# An antibody interface with a DUF2158 protein

The target was a DUF2158 domain-containing protein from Chitinophagaceae, possibly just one domain of the full protein.

Target sequence: MANKFKAGDKVVLKTGSPLMTVKGHAESHTSNGNIAIIDRYECIWSDGKKAQQAVFVEDILKMVEAAK

The binder was an antibody Fv, numbered here sequentially along each chain rather than by an antibody convention.

Starting heavy (VH) and light (VL) chains: VH: QVHLVQSGSELKKPGASVKVSCKASGYNYKYYAMKWVRQAPGQGLEWMGWILAGIDESAYAQGFTGRFVFSLDTSVDTAFLEISSLKTEDTGIYYCATNGEFTTPEEVGLAFSLGVWGRGTLVTVSS VL: QSVLTQPPSASGTPGQSVNISCSGSSSNLGGRNVYWYQQLPGTAPKLLIYRNNERPSGVPDRFSGSKSDTSASLAISGLRSEDEADYYCATFDYSLAATLFGGGTKLTVL

In silico complex, binder last:
Amino acid sequence: MANKFKAGDKVVLKTGSPLMTVKGHAESHTSNGNIAIIDRYECIWSDGKKAQQAVFVEDILKMVEAAK
Amino acid sequence: QVHLVQSGSELKKPGASVKVSCKASGYNYKYYAMKWVRQAPGQGLEWMGWILAGIDESAYAQGFTGRFVFSLDTSVDTAFLEISSLKTEDTGIYYCATNGEFTTPEEVGLAFSLGVWGRGTLVTVSS
Amino acid sequence: QSVLTQPPSASGTPGQSVNISCSGSSSNLGGRNVYWYQQLPGTAPKLLIYRNNERPSGVPDRFSGSKSDTSASLAISGLRSEDEADYYCATFDYSLAATLFGGGTKLTVL
């Protein structure tokens, strides 16, 4: 799997979200006798007071702006 | 809190065009997609697609890739659905919908749901 | 073609419980979350359940959801006449960023 996003990229969920920054790449596996690598990214955003973070699958993320 | 107000019912003849509006309040259109859902009379909910102004992108479900156009006017926080060359099978209620904002990781699951709906716009196409 | 199958109708009497099923395949339900929407007559749909069994604020706990690998169920306990509505299951396709609705179940409360 190619890395679609890198640390510092500005992203949103395709459905809608606060503007987020990619912190890093992650992956997961299935346990059904085959290993499927699902690309996931840790993303951070501000709620106005402190940083929040969650992991999202690559397919739902959209680039708003690469680092300028 | 997010609130979606849709324009009133439309009665059209085949071949005409219609433009349905969906005005949002309490919603940042730049970062949130507006979704459109159709419901033909006596039928179920049918996904049409979405528009997200902040990345200048939209997507249409198969079957909606021709005569259906989503647009957004961010100066008045209003999304539009335009249907050209109307057919009688276009008769139905057209809903706009969105997910609400999330702030905490625990709320992220709401982003993949349709938590806020307009009341719908009935479009009737008959000769 | 992904299709979520619901029974077209269900019924119960006030105070009883009812379950509304939602069946799919590994490709449209397996490994995916299920959402439920309530549509009262003449109104827009309302989100009832997200992430298989989570209730948004304001939804009473007599509405509950469950999910197995290729099926899901909405349970409504303590039925009331105002629960008479259409109920839709749905899933979310991450690659298309699209909601996939089931065909709906008309619940009649006798």

The site centred on a target loop running from K14 to L19. Around it lay strand residues, including V12, L13, W45, F56 and K62, along with I60 in a helix. All structures and outcomes below were computed, with no affinity measurements behind them. Each design was compared with the working design, the highest ranked up to that point.

## The heavy loops and their light-chain neighbours

Design 1 made the swap heavy E57G in CDR-H2, where the glutamate had formed a salt bridge with target K62. It ranked far lower than the start, and the complex could not be modelled reliably. Glycine probably cost the charge pairing and may also have loosened the loop.

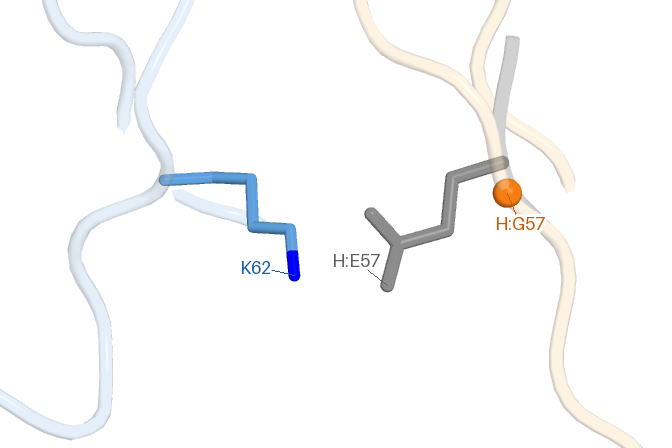
Heavy E57G near target K62, laid onto the earlier pose, with the old side chain gray, the new one orange and target residues blue. In every panel, a dashed line is a polar contact in that particular model; only those that persist from model to model count as bonds in the text.

In design 2, heavy Y32L replaced a CDR-H1 tyrosine lying against target G16 and S17. The result ranked far lower, with no dependable binding geometry. In this background, leucine may have been a poor substitute for a flat ring against the target loop.

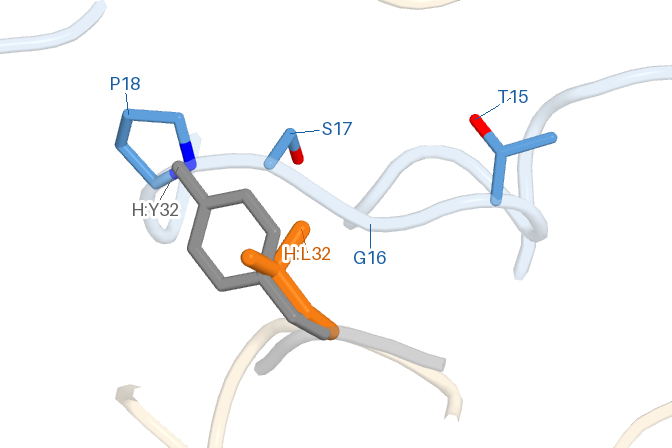
Heavy Y32L laid onto the earlier pose, beside target T15, G16, S17 and P18.

Design 3 combined heavy Y32N/V108T, changing that same tyrosine and a CDR-H3 valine that touched target W45 and F56. It ranked lower. The binder shifted, leaving heavy N32 grazing the target loop and heavy T108 against target P18 and D47. Heavy E57 traded its salt bridge from target K62 to K14, and heavy Y31 lost a backbone hydrogen bond to target S17. Either swap could have caused the move.

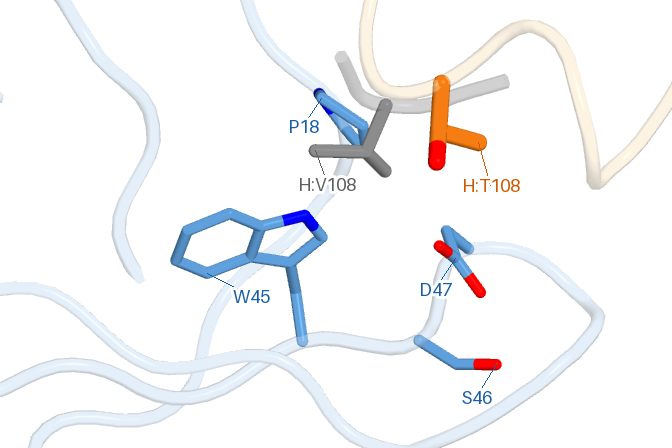
Heavy V108T near target P18, W45, S46 and D47, with the old binder laid onto the new pose.

Light F92L, in design 4, altered a CDR-L3 ring resting on target T15 and I60. This design ranked lower, and its placement was uncertain. Leucine kept the hydrophobic character but perhaps lacked the breadth to cover both residues.

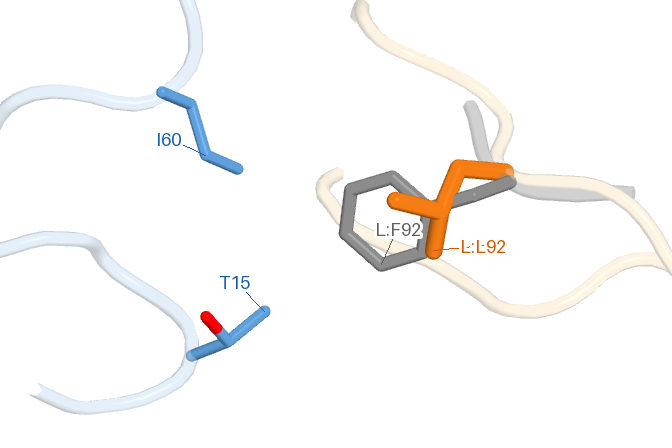
Light F92L laid onto the earlier pose, with target T15 and I60.

Design 5 joined heavy Y32R/F112D to light Y94F. Heavy Y32 had touched target G16 and S17, heavy F112 had touched target L13, F56 and I60, and light Y94 had met target V57 and I60. The combination ranked far lower and gave no trustworthy pose. A carboxylate on a hydrophobic patch was a plausible cost, but the three swaps could not be separated.

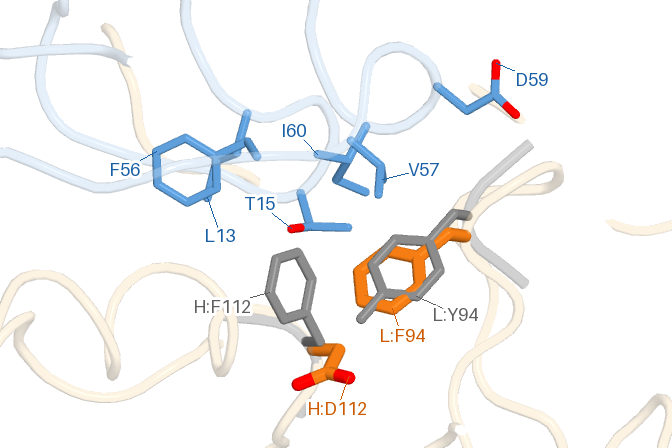
Light Y94F and heavy F112D, with target L13, F56, V57 and I60 among the residues drawn.

## CDR-H3 and CDR-H1 along the target loop

Design 6 carried heavy T103K. The threonine had touched target D47 and made a backbone hydrogen bond to target W45. Ranking higher, this became the working design. Lysine kept both interactions, and heavy P105 gained contact with target Q52. A positive charge near the aspartate may have helped, although no salt bridge appeared.

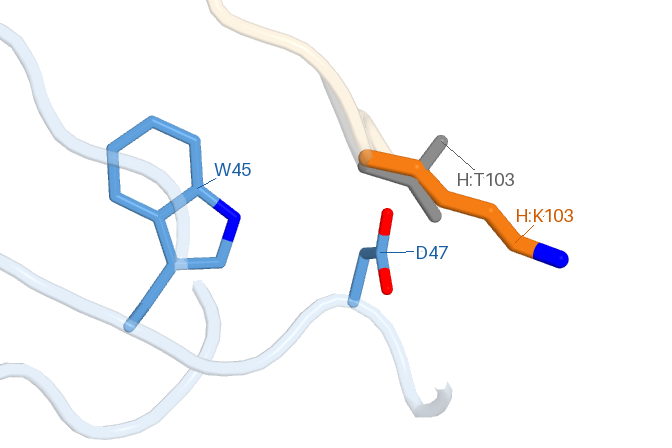
Heavy T103K beside target W45 and D47.

Next door, heavy F102 sat among target L13, S17, P18 and W45. Design 7 made the swap heavy F102L and ranked far lower. No reliable complex emerged. The broad ring probably bridged the target's loop and tryptophan in a way that a smaller, branched side chain could not.

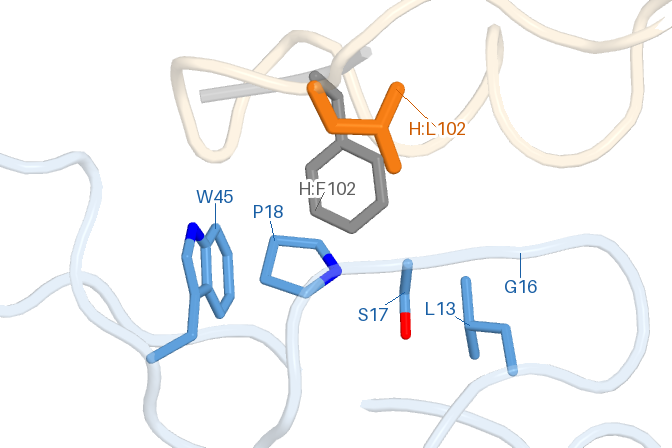
Heavy F102L laid onto the earlier pose, near target L13, G16, S17, P18 and W45.

Design 8 applied heavy Y32L alongside the retained heavy K103, again removing the ring that met target G16 and S17. It ranked higher and was carried forward. The leucine made no lasting contact, but heavy Y29 now covered target G16, S17 and P18. Backbone hydrogen bonds from heavy Y31 and A33 disappeared, as did the close contact of heavy L52 with target K14.

One tyrosine had apparently taken over from another. The contacts did not explain why this happened only with heavy K103, but the contrast with design 2 showed how much a swap could depend on its background.

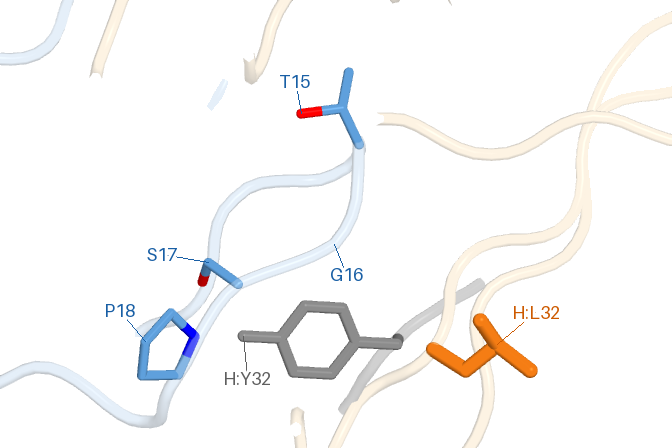
Heavy Y32L with target T15, G16, S17 and P18.

Heavy Y31F, in design 9, removed only the hydroxyl from a ring touching target V12, L19 and V64. The design ranked far lower and could not be placed with confidence. No hydrogen bond from that hydroxyl to the target had been seen, so the contacts left the size of the loss unexplained.

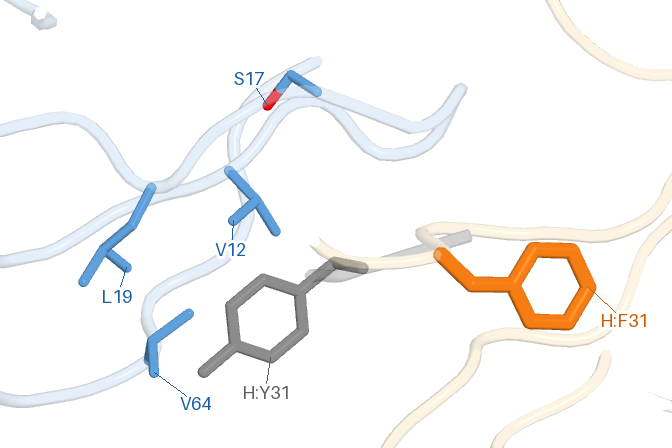
Heavy Y31F laid onto the earlier pose, near target V12, S17, L19 and V64.

## CDR-L3 and the surface around target K14 and I60

Light S95 only brushed target K14 and D59, and design 10 changed it with light S95N. This ranked far lower. The binder moved, the asparagine found no stable partner, and heavy Y29 lost its hold on the target loop. A larger side chain may have been hard to accommodate at this edge.

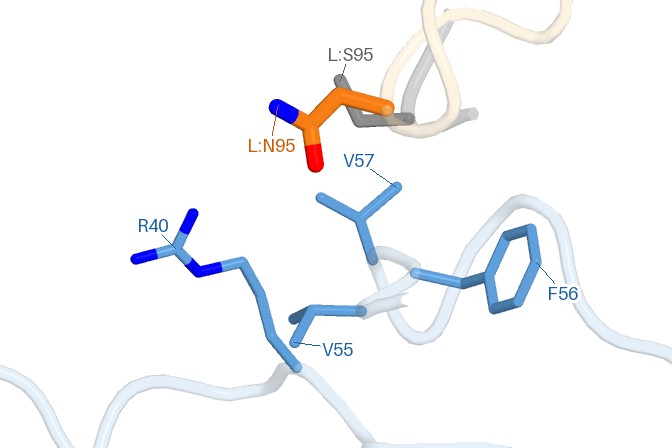
Light S95N near target R40, V55, F56 and V57, with the old binder laid onto the new pose.

Design 11 paired heavy L52N with light A97I. The leucine had been skimming target V12, L13, K14 and G16, while the alanine touched target K14. The pair ranked higher and entered the working design.

Heavy N52 formed a hydrogen bond to the backbone of target K14, and light I97 reached target I60 as well as K14. Heavy I55 also gained target K14, while heavy Y31 let go of target L19. An amide suited exposed backbone and a larger hydrophobe suited I60, so either or both could have helped.

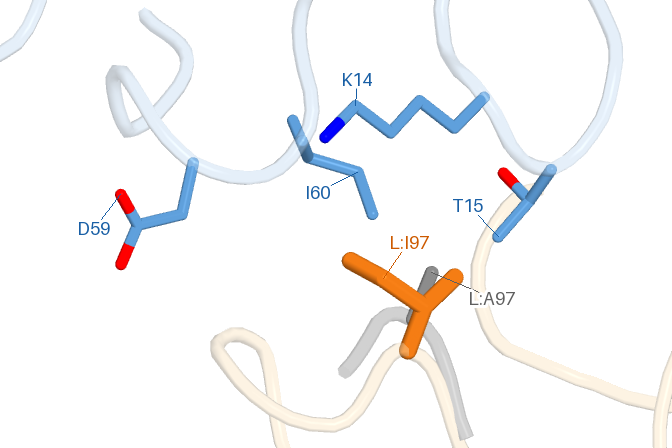
Light A97I with target K14, T15, D59 and I60.

Design 12 comprised heavy Y27D/F112L and light F92D. Heavy Y27 had grazed target G16, heavy F112 had covered target L13, F56 and I60, and light F92 had met target T15 and I60. It ranked lower. Neither aspartate held a contact, heavy L112 touched target T15 and I60, and heavy V108 gained target A54. Losing the light F92 ring was a likely contributor, given design 4, but was not isolated here.

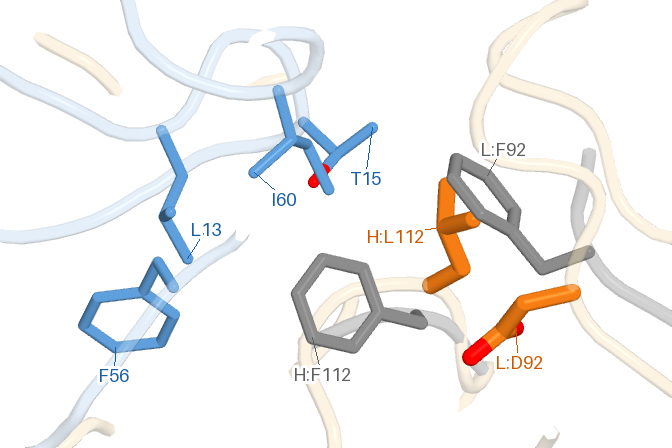
Heavy F112L and light F92D near target L13, T15, F56 and I60.

## CDR-H3, CDR-H2 and the base of CDR-H1

In design 13, heavy V108P replaced the valine against target W45 and F56. The design ranked far lower. As with threonine in design 3, the binder shifted and this position ended up at target P18 and D47. Lost contacts included the heavy K103 backbone bond to target W45 and light F92 against target T15. Valine's nonpolar shape probably helped seat the loop, and proline may also have distorted its backbone.

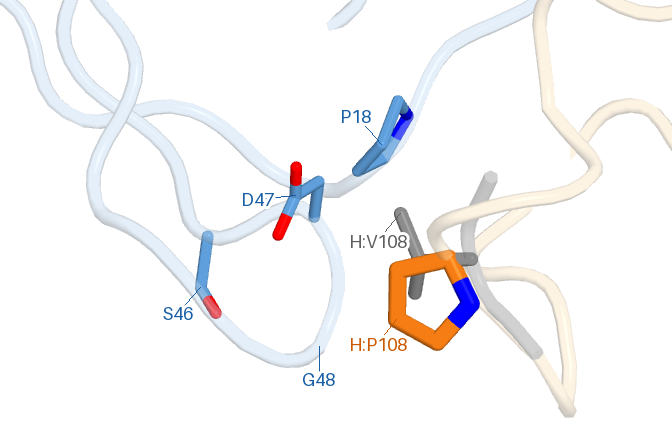
Heavy V108P near target P18, S46, D47 and G48, with the old binder laid onto the new pose.

Design 14 introduced heavy S58R at a CDR-H2 position with no persistent target contact. It ranked about level and was not kept. The arginine also stayed clear of the target, which probably explained why so large a change mattered so little.

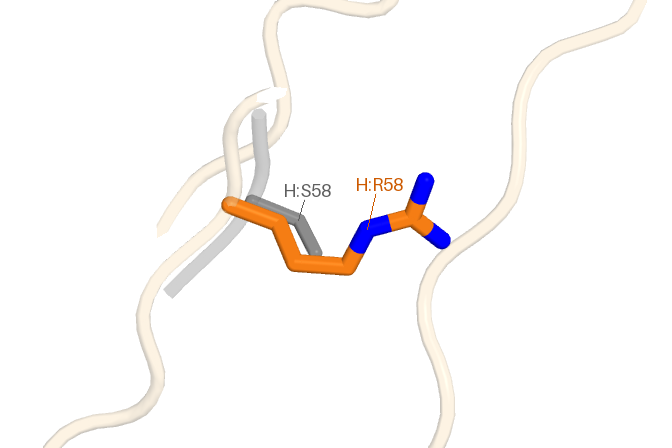
Heavy S58R, with no target residue close enough to draw.

Heavy E57, then lying against target K62, was changed in design 15 by heavy E57W. This one ranked far lower. The tryptophan touched target K14 instead. Together with the glycine result, that suggested a preference for negative charge near these lysines, even though the salt bridge was not present in every model.

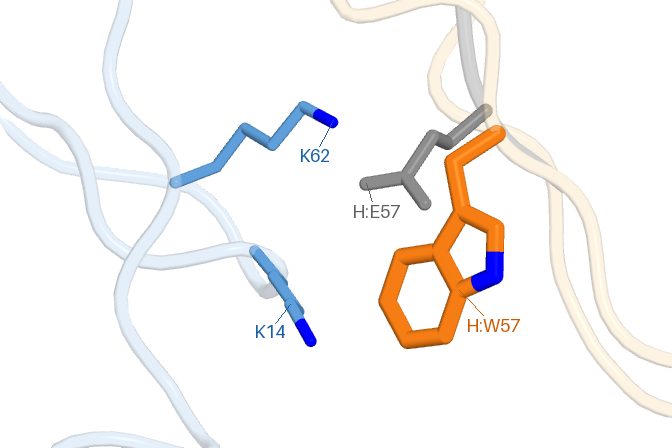
Heavy E57W with target K14 and K62.

Design 16 made heavy F112S alone, taking the ring away from target L13, F56 and I60. Its rank was essentially unchanged, and the working design kept phenylalanine. Serine just brushed target I60, while heavy V108 gained target A54. The ring therefore seemed dispensable in this background despite its broad contact, a warning against blaming its loss for designs 5 and 12.

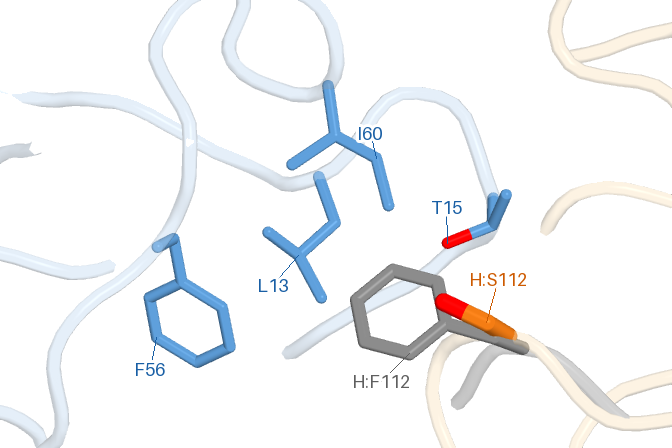
Heavy F112S near target L13, T15, F56 and I60.

Design 17 brought together heavy T104S/G109E/G115A in CDR-H3. The threonine had lightly touched target W45 and Q52, and neither glycine had a regular partner. The trio ranked higher and became the working design. Contacts at these positions stayed the same and so offered no explanation. Replacing glycines might have stiffened the loop, but no single swap could be credited.

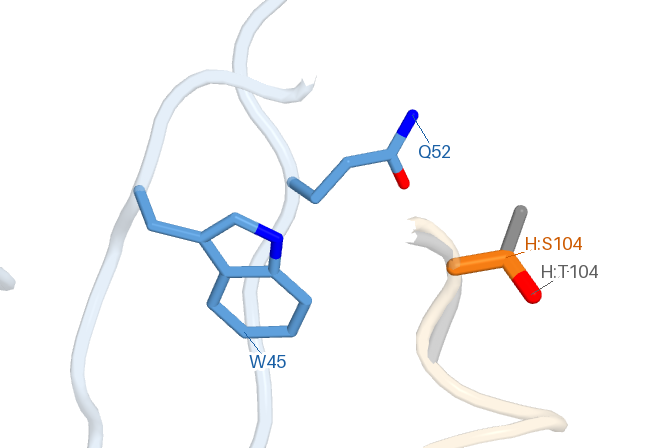
Heavy T104S beside target W45 and Q52.

Design 18 coupled heavy K35T with light S95G. The lysine had touched target T15 and hydrogen-bonded to its backbone, while the serine grazed target D59. The design ranked about the same and was not adopted.

Heavy T35 lost contact, and light G95 still grazed target D59. Heavy N99 gave up its bonds to the target T15 and G16 backbone, and heavy W50 left target K14. Meanwhile, heavy A33 regained its backbone bond to target T15, heavy N99 settled against that residue, and heavy P105 reached target W45. Gains and losses may have cancelled.

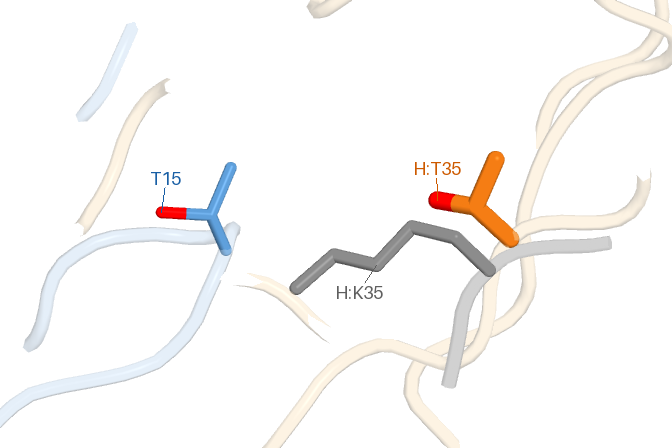
Heavy K35T beside target T15.

## The interface as a whole

Design 17 was the best overall. It ranked far higher than the start, with a confidently predicted interface, and carried heavy Y32L/L52N/T103K/T104S/G109E/G115A and light A97I.

Final sequences: VH: QVHLVQSGSELKKPGASVKVSCKASGYNYKYLAMKWVRQAPGQGLEWMGWINAGIDESAYAQGFTGRFVFSLDTSVDTAFLEISSLKTEDTGIYYCATNGEFKSPEEVELAFSLAVWGRGTLVTVSS VL: QSVLTQPPSASGTPGQSVNISCSGSSSNLGGRNVYWYQQLPGTAPKLLIYRNNERPSGVPDRFSGSKSDTSASLAISGLRSEDEADYYCATFDYSLIATLFGGGTKLTVL

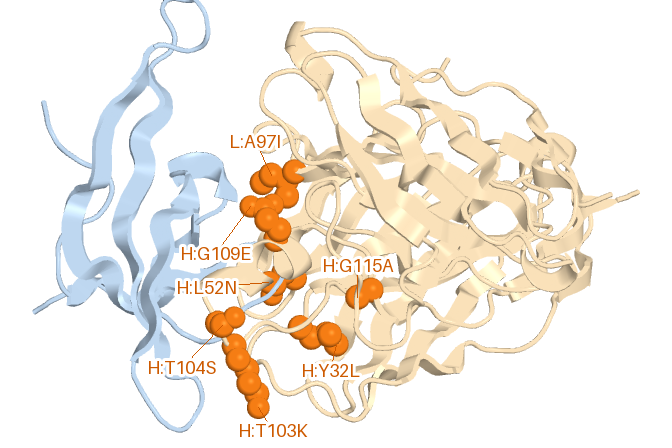
The final complex, with the target pale blue, the binder pale orange and side chains that differ from the start as orange spheres.

The predictions favored a binder that met the target loop with both rings and hydrogen bonds. Heavy Y29 and F102 covered target S17 and P18, while heavy K35, N52, N99 and A111 bonded to the stretch from target K14 to G16, largely through its backbone. That network appeared able to rearrange.

Around the loop, the models preferred phenylalanine at heavy 102 and light 92, tyrosine at heavy 31, and valine at heavy 108 against target W45 and F56. They favored glutamate at heavy 57, which in the final model formed salt bridges with target K14 and K62, and lysine at heavy 103 near target D47. Asparagine at heavy 52 and isoleucine at light 97 were supported as a pair, and leucine at heavy 32 only alongside heavy K103.

The predictions argued against shrinking the heavy F102 or light F92 rings, removing the heavy Y31 hydroxyl or the heavy E57 charge, and placing proline at heavy 108 or asparagine at light 95. Heavy 58 and 112 each tolerated a drastic swap, so the extent of a residue's contact was an imperfect guide to its predicted value.